# A nanobody against a leucine-rich repeat domain from Stephania

The target was an R13L1/DRL21-like LRR repeat region domain-containing protein from Stephania, possibly just one domain of it.

Target sequence: MLKSLEIEHFTNLTELPEWIGNLASLEELEIWRCENLTHLPSKEHMQRLIFLKQLCIEDCPRLEERCRRDGPEWPKISHIHI

Starting nanobody, 123 residues: QVQLVESGGGLAKPGGSLRLSCVATGTISRIVTVGWYRQAPGKDRELVAEIIVREVIKYADSVKGRFTISRDDAKNAVYLQMSDLKSEDTAVYYCNINDSEKYRLSDDNPTYWGQGTRVTVSS

Backbone model:
């Protein structure tokens, strides 16, 4: 049912909660201005988002670094055809 | 602004039931997160139950199977059905909402608290 979710400006959040994977209809996830965020949900939970077609990560320097192709978070999102 | 009015607290016996209600009035864009918290004497306020983005429901382990959170968007109301009450459930219960213009989770979302409703469970 929920198709779009924005996660914005959590200054102390270091990990996204696993329950995001329960949003089975989600098509778009935007993560913005979460400076200390380093971890997406687990690969298992990210794989539950079978309709996810837009993943936007902006102004999240630590998560962006970790999501590069050689980074530790890349295996969680490499299946998403953005 | 937004005001939350809680009701339904009171005295109950162990094993009994109470239903808490929380009604929000004022200018509300969209209730993104709703929750019930409680604070027992001498303890920190703790989460009891919450609904996140209308789809995700979480309960404290101590109340699972006994308490049920629900919401009625037409009335801007949040409910907590409490069953099989125990003395450990004695506390002031607070309703909390997080308001946003869209489905956005953010530290910047306005957050509102009720004044609290007391629940006392004693034999």
């Amino acid at each position: 049912m929920l198709k779009s979710l924005e996660i914005e400006h959590f200054t102390n959040l270091t990990e996204l909660p696993e329950w995001i994977g329960n949003l089975a209809s989600l098509e778009e996830l935007e993560i913005w201005r979460c400076e200390n965020l380093t971890h997406l949900p687990s690969k298992e939970h990210m794989q539950r988002l079978i309709f996810l077609k837009q993943l936007c990560i902006e102004d999240c320097p630590r998560l962006e670094e970790r999501c590069r192709r050689d980074g530790p978070e890349w295996p969680k999102i490499s299946h998403i055809h953005i | 602004q937004v005001q939350l009015v809680e009701s339904g607290g009171g005295l109950a016996k162990p094993g009994g039931s109470l239903r808490l209600s929380c009604v929000a009035t004022g200018t509300i864009s969209r209730i993104v997160t709703v929750g019930w918290y409680r604070q027992a004497p001498g303890k920190d306020r703790e989460l009891v139950a919450e609904i996140i983005v209308r789809e995700v429901i979480k309960y404290a382990d101590s109340v699972k199977g006994r308490f049920t959170i629900s919401r009625d968007d037409a009335k801007n109301a949040v409910y907590l059905q409490m069953s099989d009450l125990k003395s450990e459930d004695t506390a002031v219960y607070y309703c909390n909402i997080n308001d946003s213009e869209k489905y956005r989770l953010s530290d910047d979302n306005p957050t509102y608290w009720g004044q609290g409703t007391r629940v006392t469970v004693s034999s």

Residues are numbered sequentially along each chain, without an antibody numbering scheme. All structures and effects on binding were computed, and none was measured.

The starting binder used two loops. In CDR2, Ile52 and Val56 rested on the target's helical Trp19, while Val53 and Glu55 met the target's Leu2. CDR3 ran along a target strand, with Tyr103 and Leu105 making backbone hydrogen bonds to it. The binder's Lys102 and Arg104 formed salt bridges with that strand's Glu6 and Glu8, respectively, and its Ser106, Asp107 and Asp108 followed the target from Glu8 to Thr11.

Each trial was compared with the parent sequence, meaning the best design up to that point.

## CDR3 beside the acidic strand

Trial 1 swapped arginine 104 to histidine, for a large predicted loss. Arginine had lain against the target's Glu6 and Glu8 and formed a salt bridge with Glu8. The variant could not be placed reliably on the target. Histidine is shorter, stiffer and mostly uncharged, and may have been unable to reach Glu8 at a useful angle.

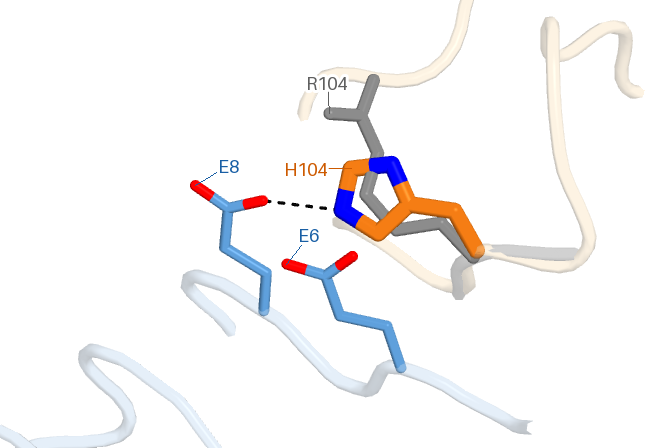
Arginine 104 to histidine beside Glu6 and Glu8, with the old side chain gray, the new one orange and target residues blue. Throughout, dashed lines are the polar contacts of just the one model drawn; the text goes by what most predictions agree on, which may be fewer bonds.

Trial 2 changed serine 106 to valine and was predicted to impair binding severely. Serine had touched the target's Glu8 and hydrogen-bonded to its backbone. No dependable binding mode emerged with valine, whose branched side chain is bulkier and has no hydroxyl to offer that bond.

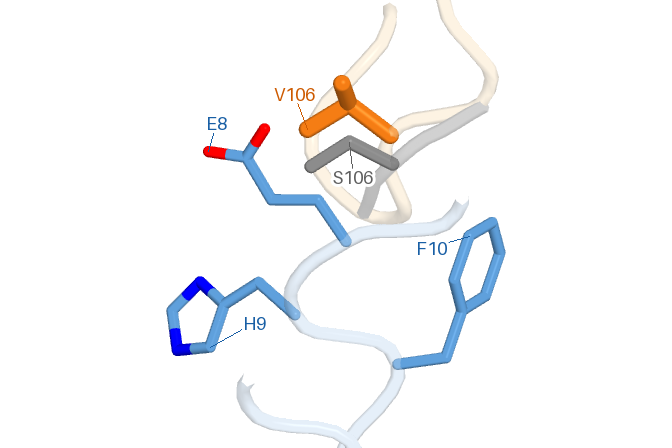
Serine 106 to valine, with the target's Glu8, His9 and Phe10.

## CDR2 on the hydrophobic patch

Trial 3 took valine 56 to isoleucine, and the predicted effect was positive. Valine had reached only the target's Trp19, whereas isoleucine also met Asn22 and Leu23. The extra carbon probably let it cover more of the helix surface. This variant became the parent sequence.

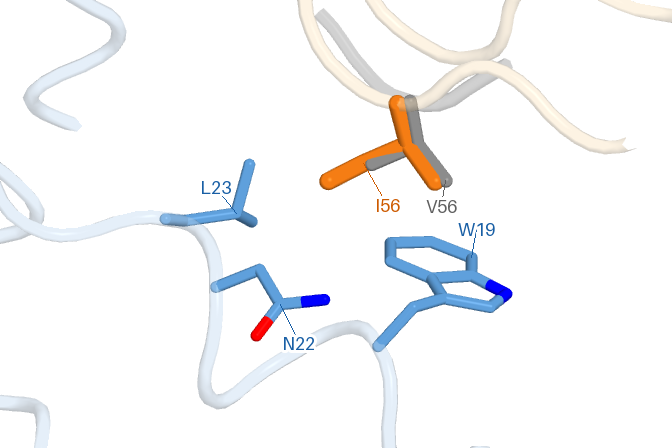
Valine 56 to isoleucine, with the target's Trp19, Asn22 and Leu23.

In trial 4, valine 53 to leucine left predicted binding about unchanged. Leucine kept valine's contact with the target's Leu2 and added Leu5 and Trp19, but the binder's Glu55 stopped resting against Leu2. The changes may have offset each other, and the swap was not kept.

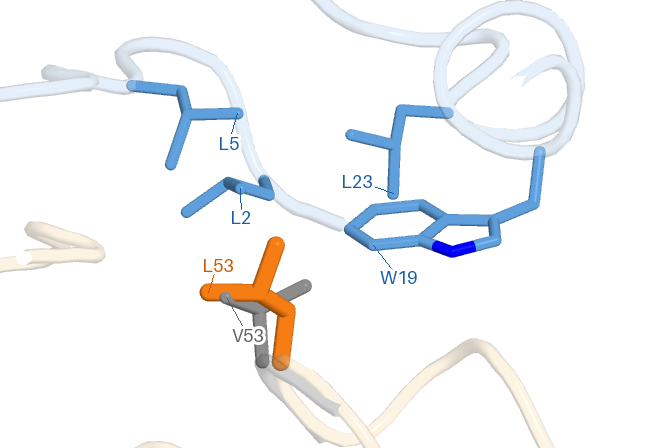
Valine 53 to leucine, with the target's Leu2, Leu5, Trp19 and Leu23.

Trial 5, isoleucine 52 to valine, was inferior by the score. Both side chains touched the target's Trp19, so the contacts alone did not explain the loss. The smaller valine may have covered the ring less fully.

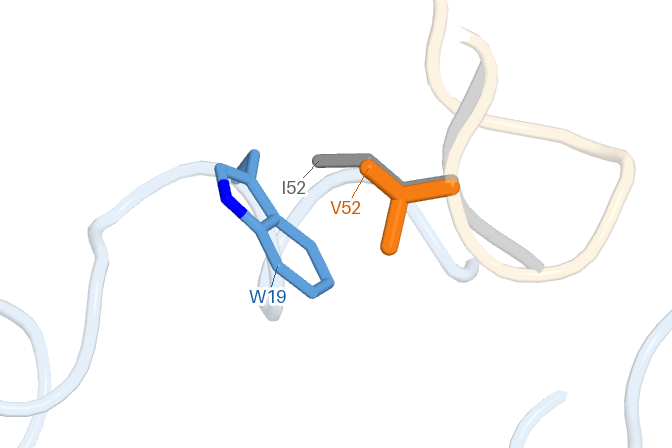
Isoleucine 52 to valine beside the target's Trp19.

## The middle of CDR3

Trial 6 replaced leucine 105 with glutamate and brought a large predicted loss. Leucine had nestled among the target's Leu5, Phe10 and Trp19, while its backbone bonded to Glu6 and Glu8. The variant's placement was uncertain. Putting a negative charge among hydrophobic residues, close to an acidic strand, was likely costly.

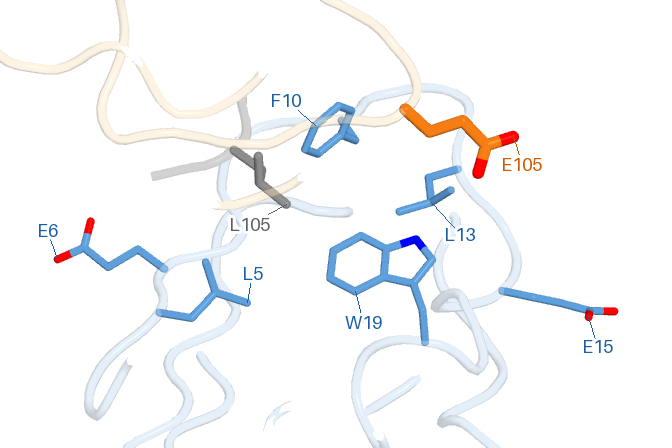
Leucine 105 to glutamate, laid onto the earlier design's pose, with target residues including Leu5, Phe10 and Trp19.

Trial 7 combined lysine 102 to asparagine with arginine 104 to tyrosine, and the predicted effect was strongly negative. In the parent sequence, the lysine had a salt bridge to the target's Glu6, and the arginine had bridges to both Glu6 and Glu8. The variant found no trustworthy pose. Removing both positive charges was a plausible cause, though neither swap could be blamed individually.

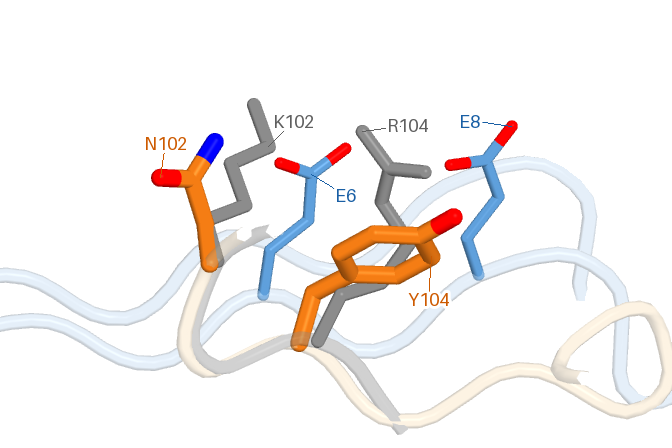
Arginine 104 to tyrosine and lysine 102 to asparagine, with the target's Glu6 and Glu8.

Serine 106 to proline, in trial 8, was far inferior by the score. Serine's hydrogen bond to the backbone of the target's Glu8 gave way to no reliable arrangement at all. Like valine, proline lacks a hydroxyl, and its ring may also have bent the loop away from the strand.

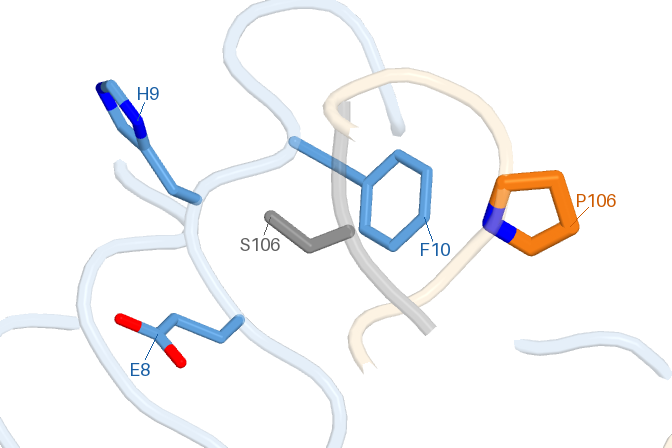
Serine 106 to proline, laid onto the earlier design's pose, with the target's Glu8, His9 and Phe10.

Trial 9 swapped arginine 104 to isoleucine, which was predicted to impair binding. Isoleucine still touched the target's Glu6 and Glu8, but both salt bridges were gone. Nonpolar contact apparently could not replace a polar partner for these carboxylates.

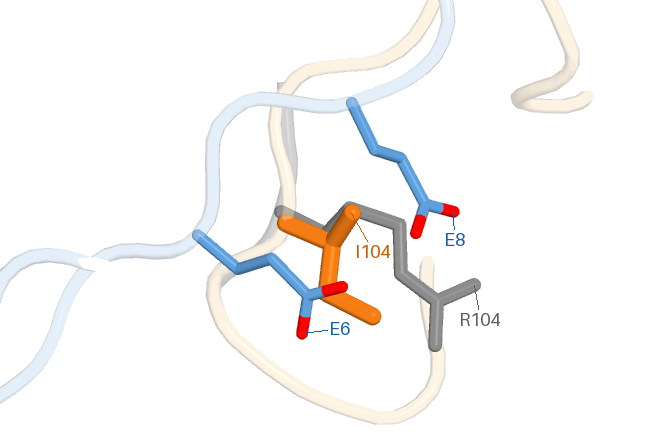
Arginine 104 to isoleucine, with the target's Glu6 and Glu8.

## CDR1

Trial 10 changed threonine 33 to isoleucine and gave a predicted gain. Neither residue made a persistent contact with the target, so the contacts offered no explanation. An indirect effect on the neighbouring loops was possible. Ile33 entered the parent sequence.

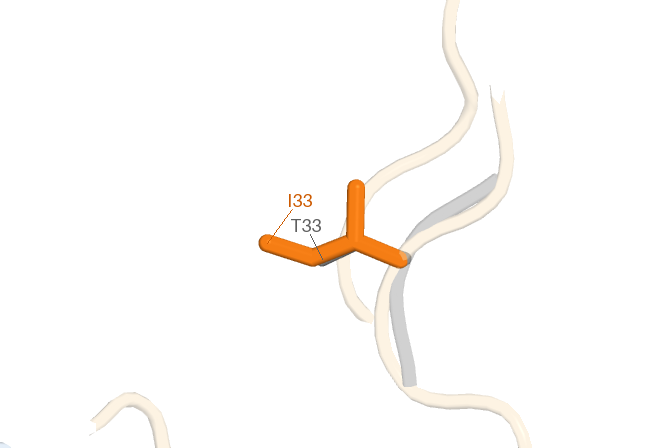
Threonine 33 to isoleucine, with no target residue near enough to be drawn.

## CDR2 and CDR3 across the helix and strand

Trial 11 paired isoleucine 56 to phenylalanine with serine 106 to lysine, and predicted binding fell sharply. Isoleucine had covered the target's Trp19, Asn22 and Leu23, and serine had bonded to the Glu8 backbone. The variant could not be positioned with confidence. The earlier results at 106 made lysine a suspect, but phenylalanine was never tested alone.

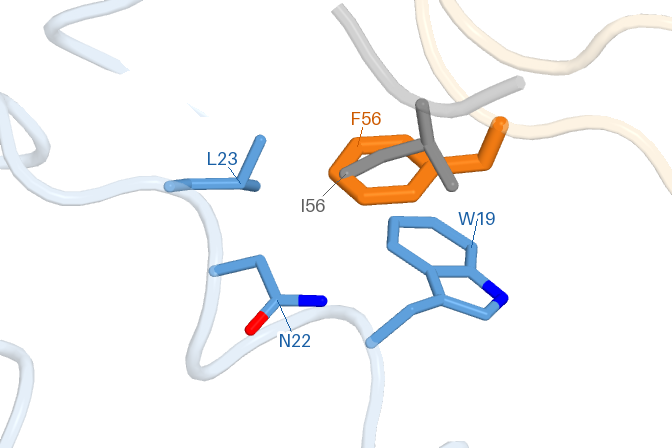
Isoleucine 56 to phenylalanine, with the target's Trp19, Asn22 and Leu23.

Trial 12 returned isoleucine 56 to valine, with a negative predicted effect. Contact with the target's Trp19 survived, while Asn22 and Leu23 fell out of reach. This mirrored trial 3 and supported the idea that the extra carbon mattered.

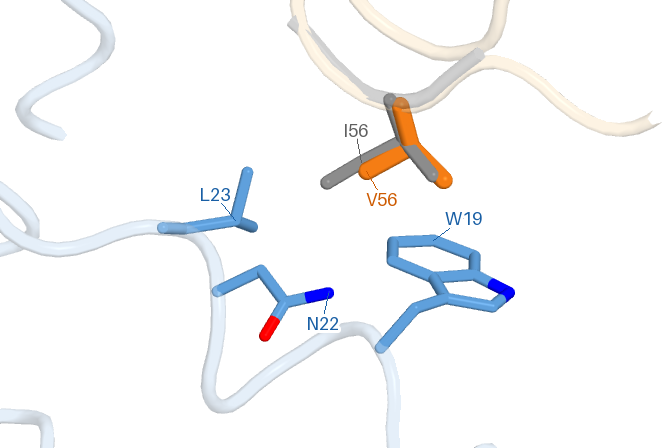
Isoleucine 56 to valine, with the target's Trp19, Asn22 and Leu23.

In trial 13, leucine 105 to glutamate, now alongside Ile33, was predicted to impair binding greatly. Leucine had again occupied the space by the target's Leu5, Phe10 and Trp19, and glutamate again yielded no credible pose. The same mismatch between charge and hydrophobic surface probably applied.

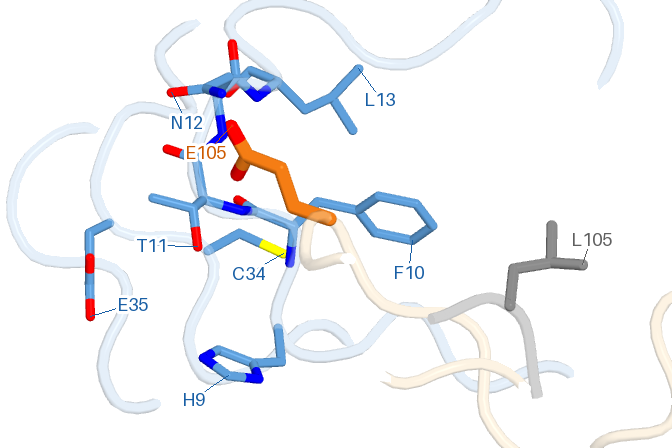
Leucine 105 to glutamate, laid onto the earlier design's pose, with target residues including His9, Phe10, Leu13 and Glu35.

Trial 14 joined valine 53 to leucine with lysine 58 to arginine and was superior by the score. Position 53 extended its reach from the target's Leu2 to Leu5 and Trp19 as well. Arg58 lay against Trp19, where lysine had made no lasting contact, and arginine's flat, charged end generally suits an aromatic ring. Elsewhere, the binder's Asp107 gained contact with His9, while its Glu55 stopped resting against Leu2 and its Leu105 left Leu5.

Leucine's neutral result in trial 4 pointed toward arginine, but that trial had a different parent sequence and arginine was never tried alone. Both swaps were carried forward.

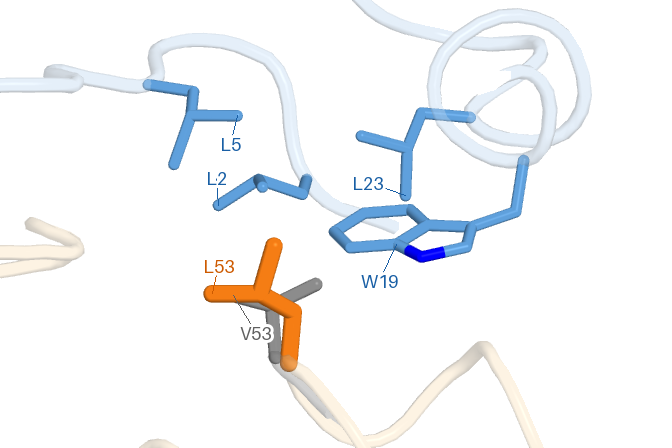
Valine 53 to leucine, with the target's Leu2, Leu5, Trp19 and Leu23.

Trial 15 swapped arginine 104 to asparagine and was predicted to improve binding. Asparagine still touched the target's Glu6 and replaced the salt bridge to Glu8 with a hydrogen bond. The binder's Lys102 picked up a salt bridge to Glu8, and its Leu105 regained Leu5. In exchange, Lys102 lost its packing against Glu6, Tyr103 its backbone bond to Glu6, and Asp107 its contact with His9.

Position 104 therefore did not need a charge, perhaps because a small amide could bond to Glu8 while leaving room for the lysine. Asn104 joined the parent sequence.

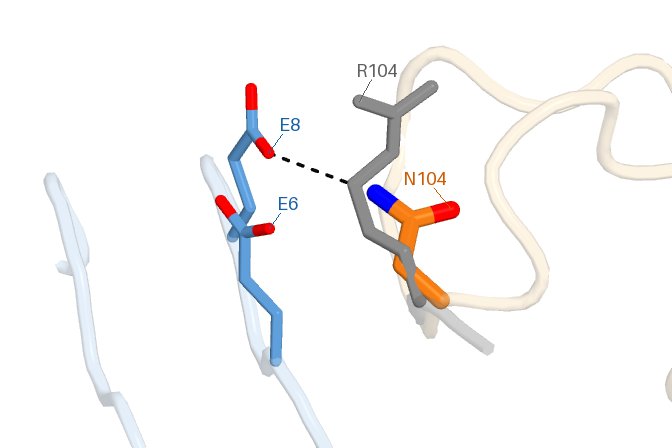
Arginine 104 to asparagine, with the target's Glu6 and Glu8.

Trial 16 combined isoleucine 56 to valine with asparagine 104 to histidine, for a large predicted loss. Valine kept only the target's Trp19, giving up Asn22 and Leu23. Histidine touched Glu6 but made no hydrogen bond to Glu8. The binder's Lys102 also lost its bridge to Glu8 and Leu105 left Leu5, although Leu53 and Leu105 both picked up Trp19. Either swap could have contributed.

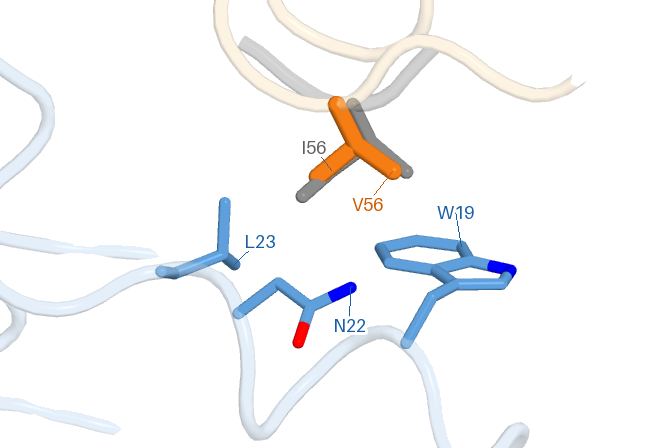
Isoleucine 56 to valine, with the target's Trp19, Asn22 and Leu23.

Trial 17 made asparagine 104 to histidine alone, and the predicted effect was strongly negative. Contact with the target's Glu6 remained, but Glu8 lost both the hydrogen bond from position 104 and the salt bridge from Lys102. An added contact between the binder's Leu53 and Trp19 did not compensate. Histidine was thus enough for a large loss, probably because it left Glu8 without those partners.

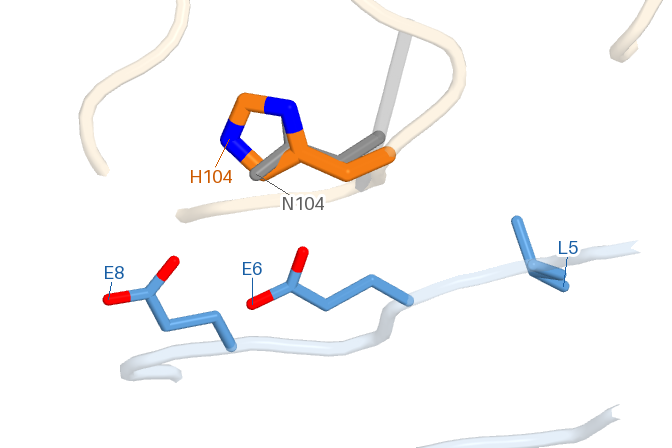
Asparagine 104 to histidine, with the target's Leu5, Glu6 and Glu8.

## The resulting interface

The best design came from trial 15 and carried Ile33, Leu53, Ile56, Arg58 and Asn104. It showed a large predicted gain over the start, and its interface was modelled with confidence.

Final sequence: QVQLVESGGGLAKPGGSLRLSCVATGTISRIVIVGWYRQAPGKDRELVAEIILREIIRYADSVKGRFTISRDDAKNAVYLQMSDLKSEDTAVYYCNINDSEKYNLSDDNPTYWGQGTRVTVSS

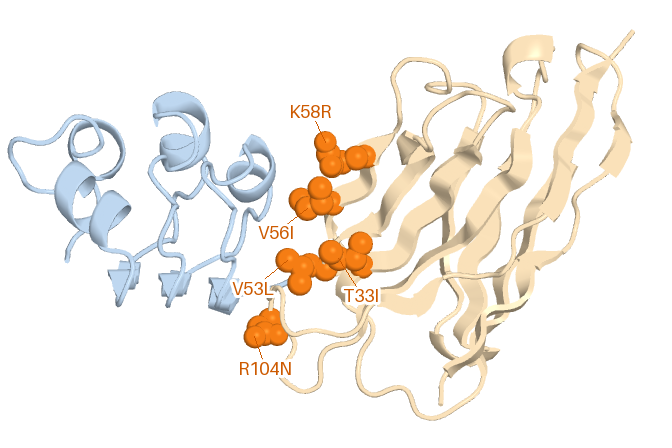
The whole final complex, with the target pale blue, the binder pale orange and side chains that differ from the start as orange spheres.

On the target's hydrophobic patch, the predictions favored well-fitted aliphatic side chains. Isoleucine was preferred to valine at binder position 52, against Trp19, and at 56, across Trp19, Asn22 and Leu23. Leu53, ending up against Leu2, Leu5 and Leu23, and Arg58, against Trp19, were favored as a pair. Ile33 helped for reasons the contacts did not show.

Along the target's acidic strand, the predictions favored polar partners. The binder's Lys102 bridged Glu6 and Glu8, and position 104 did best with asparagine bonding to Glu8, ahead of arginine. Leu105 supplied both backbone bonds to the strand and a hydrophobic side chain for Leu5 and Phe10, while the small hydroxyl-bearing Ser106 suited the Glu8 backbone. The binder's Glu55, Tyr103, Asp107 and Asp108 also made contacts but were never varied.

The predictions argued against histidine or isoleucine at 104, glutamate at 105, valine or proline at 106, and the joint replacement of Lys102 and Arg104 with asparagine and tyrosine.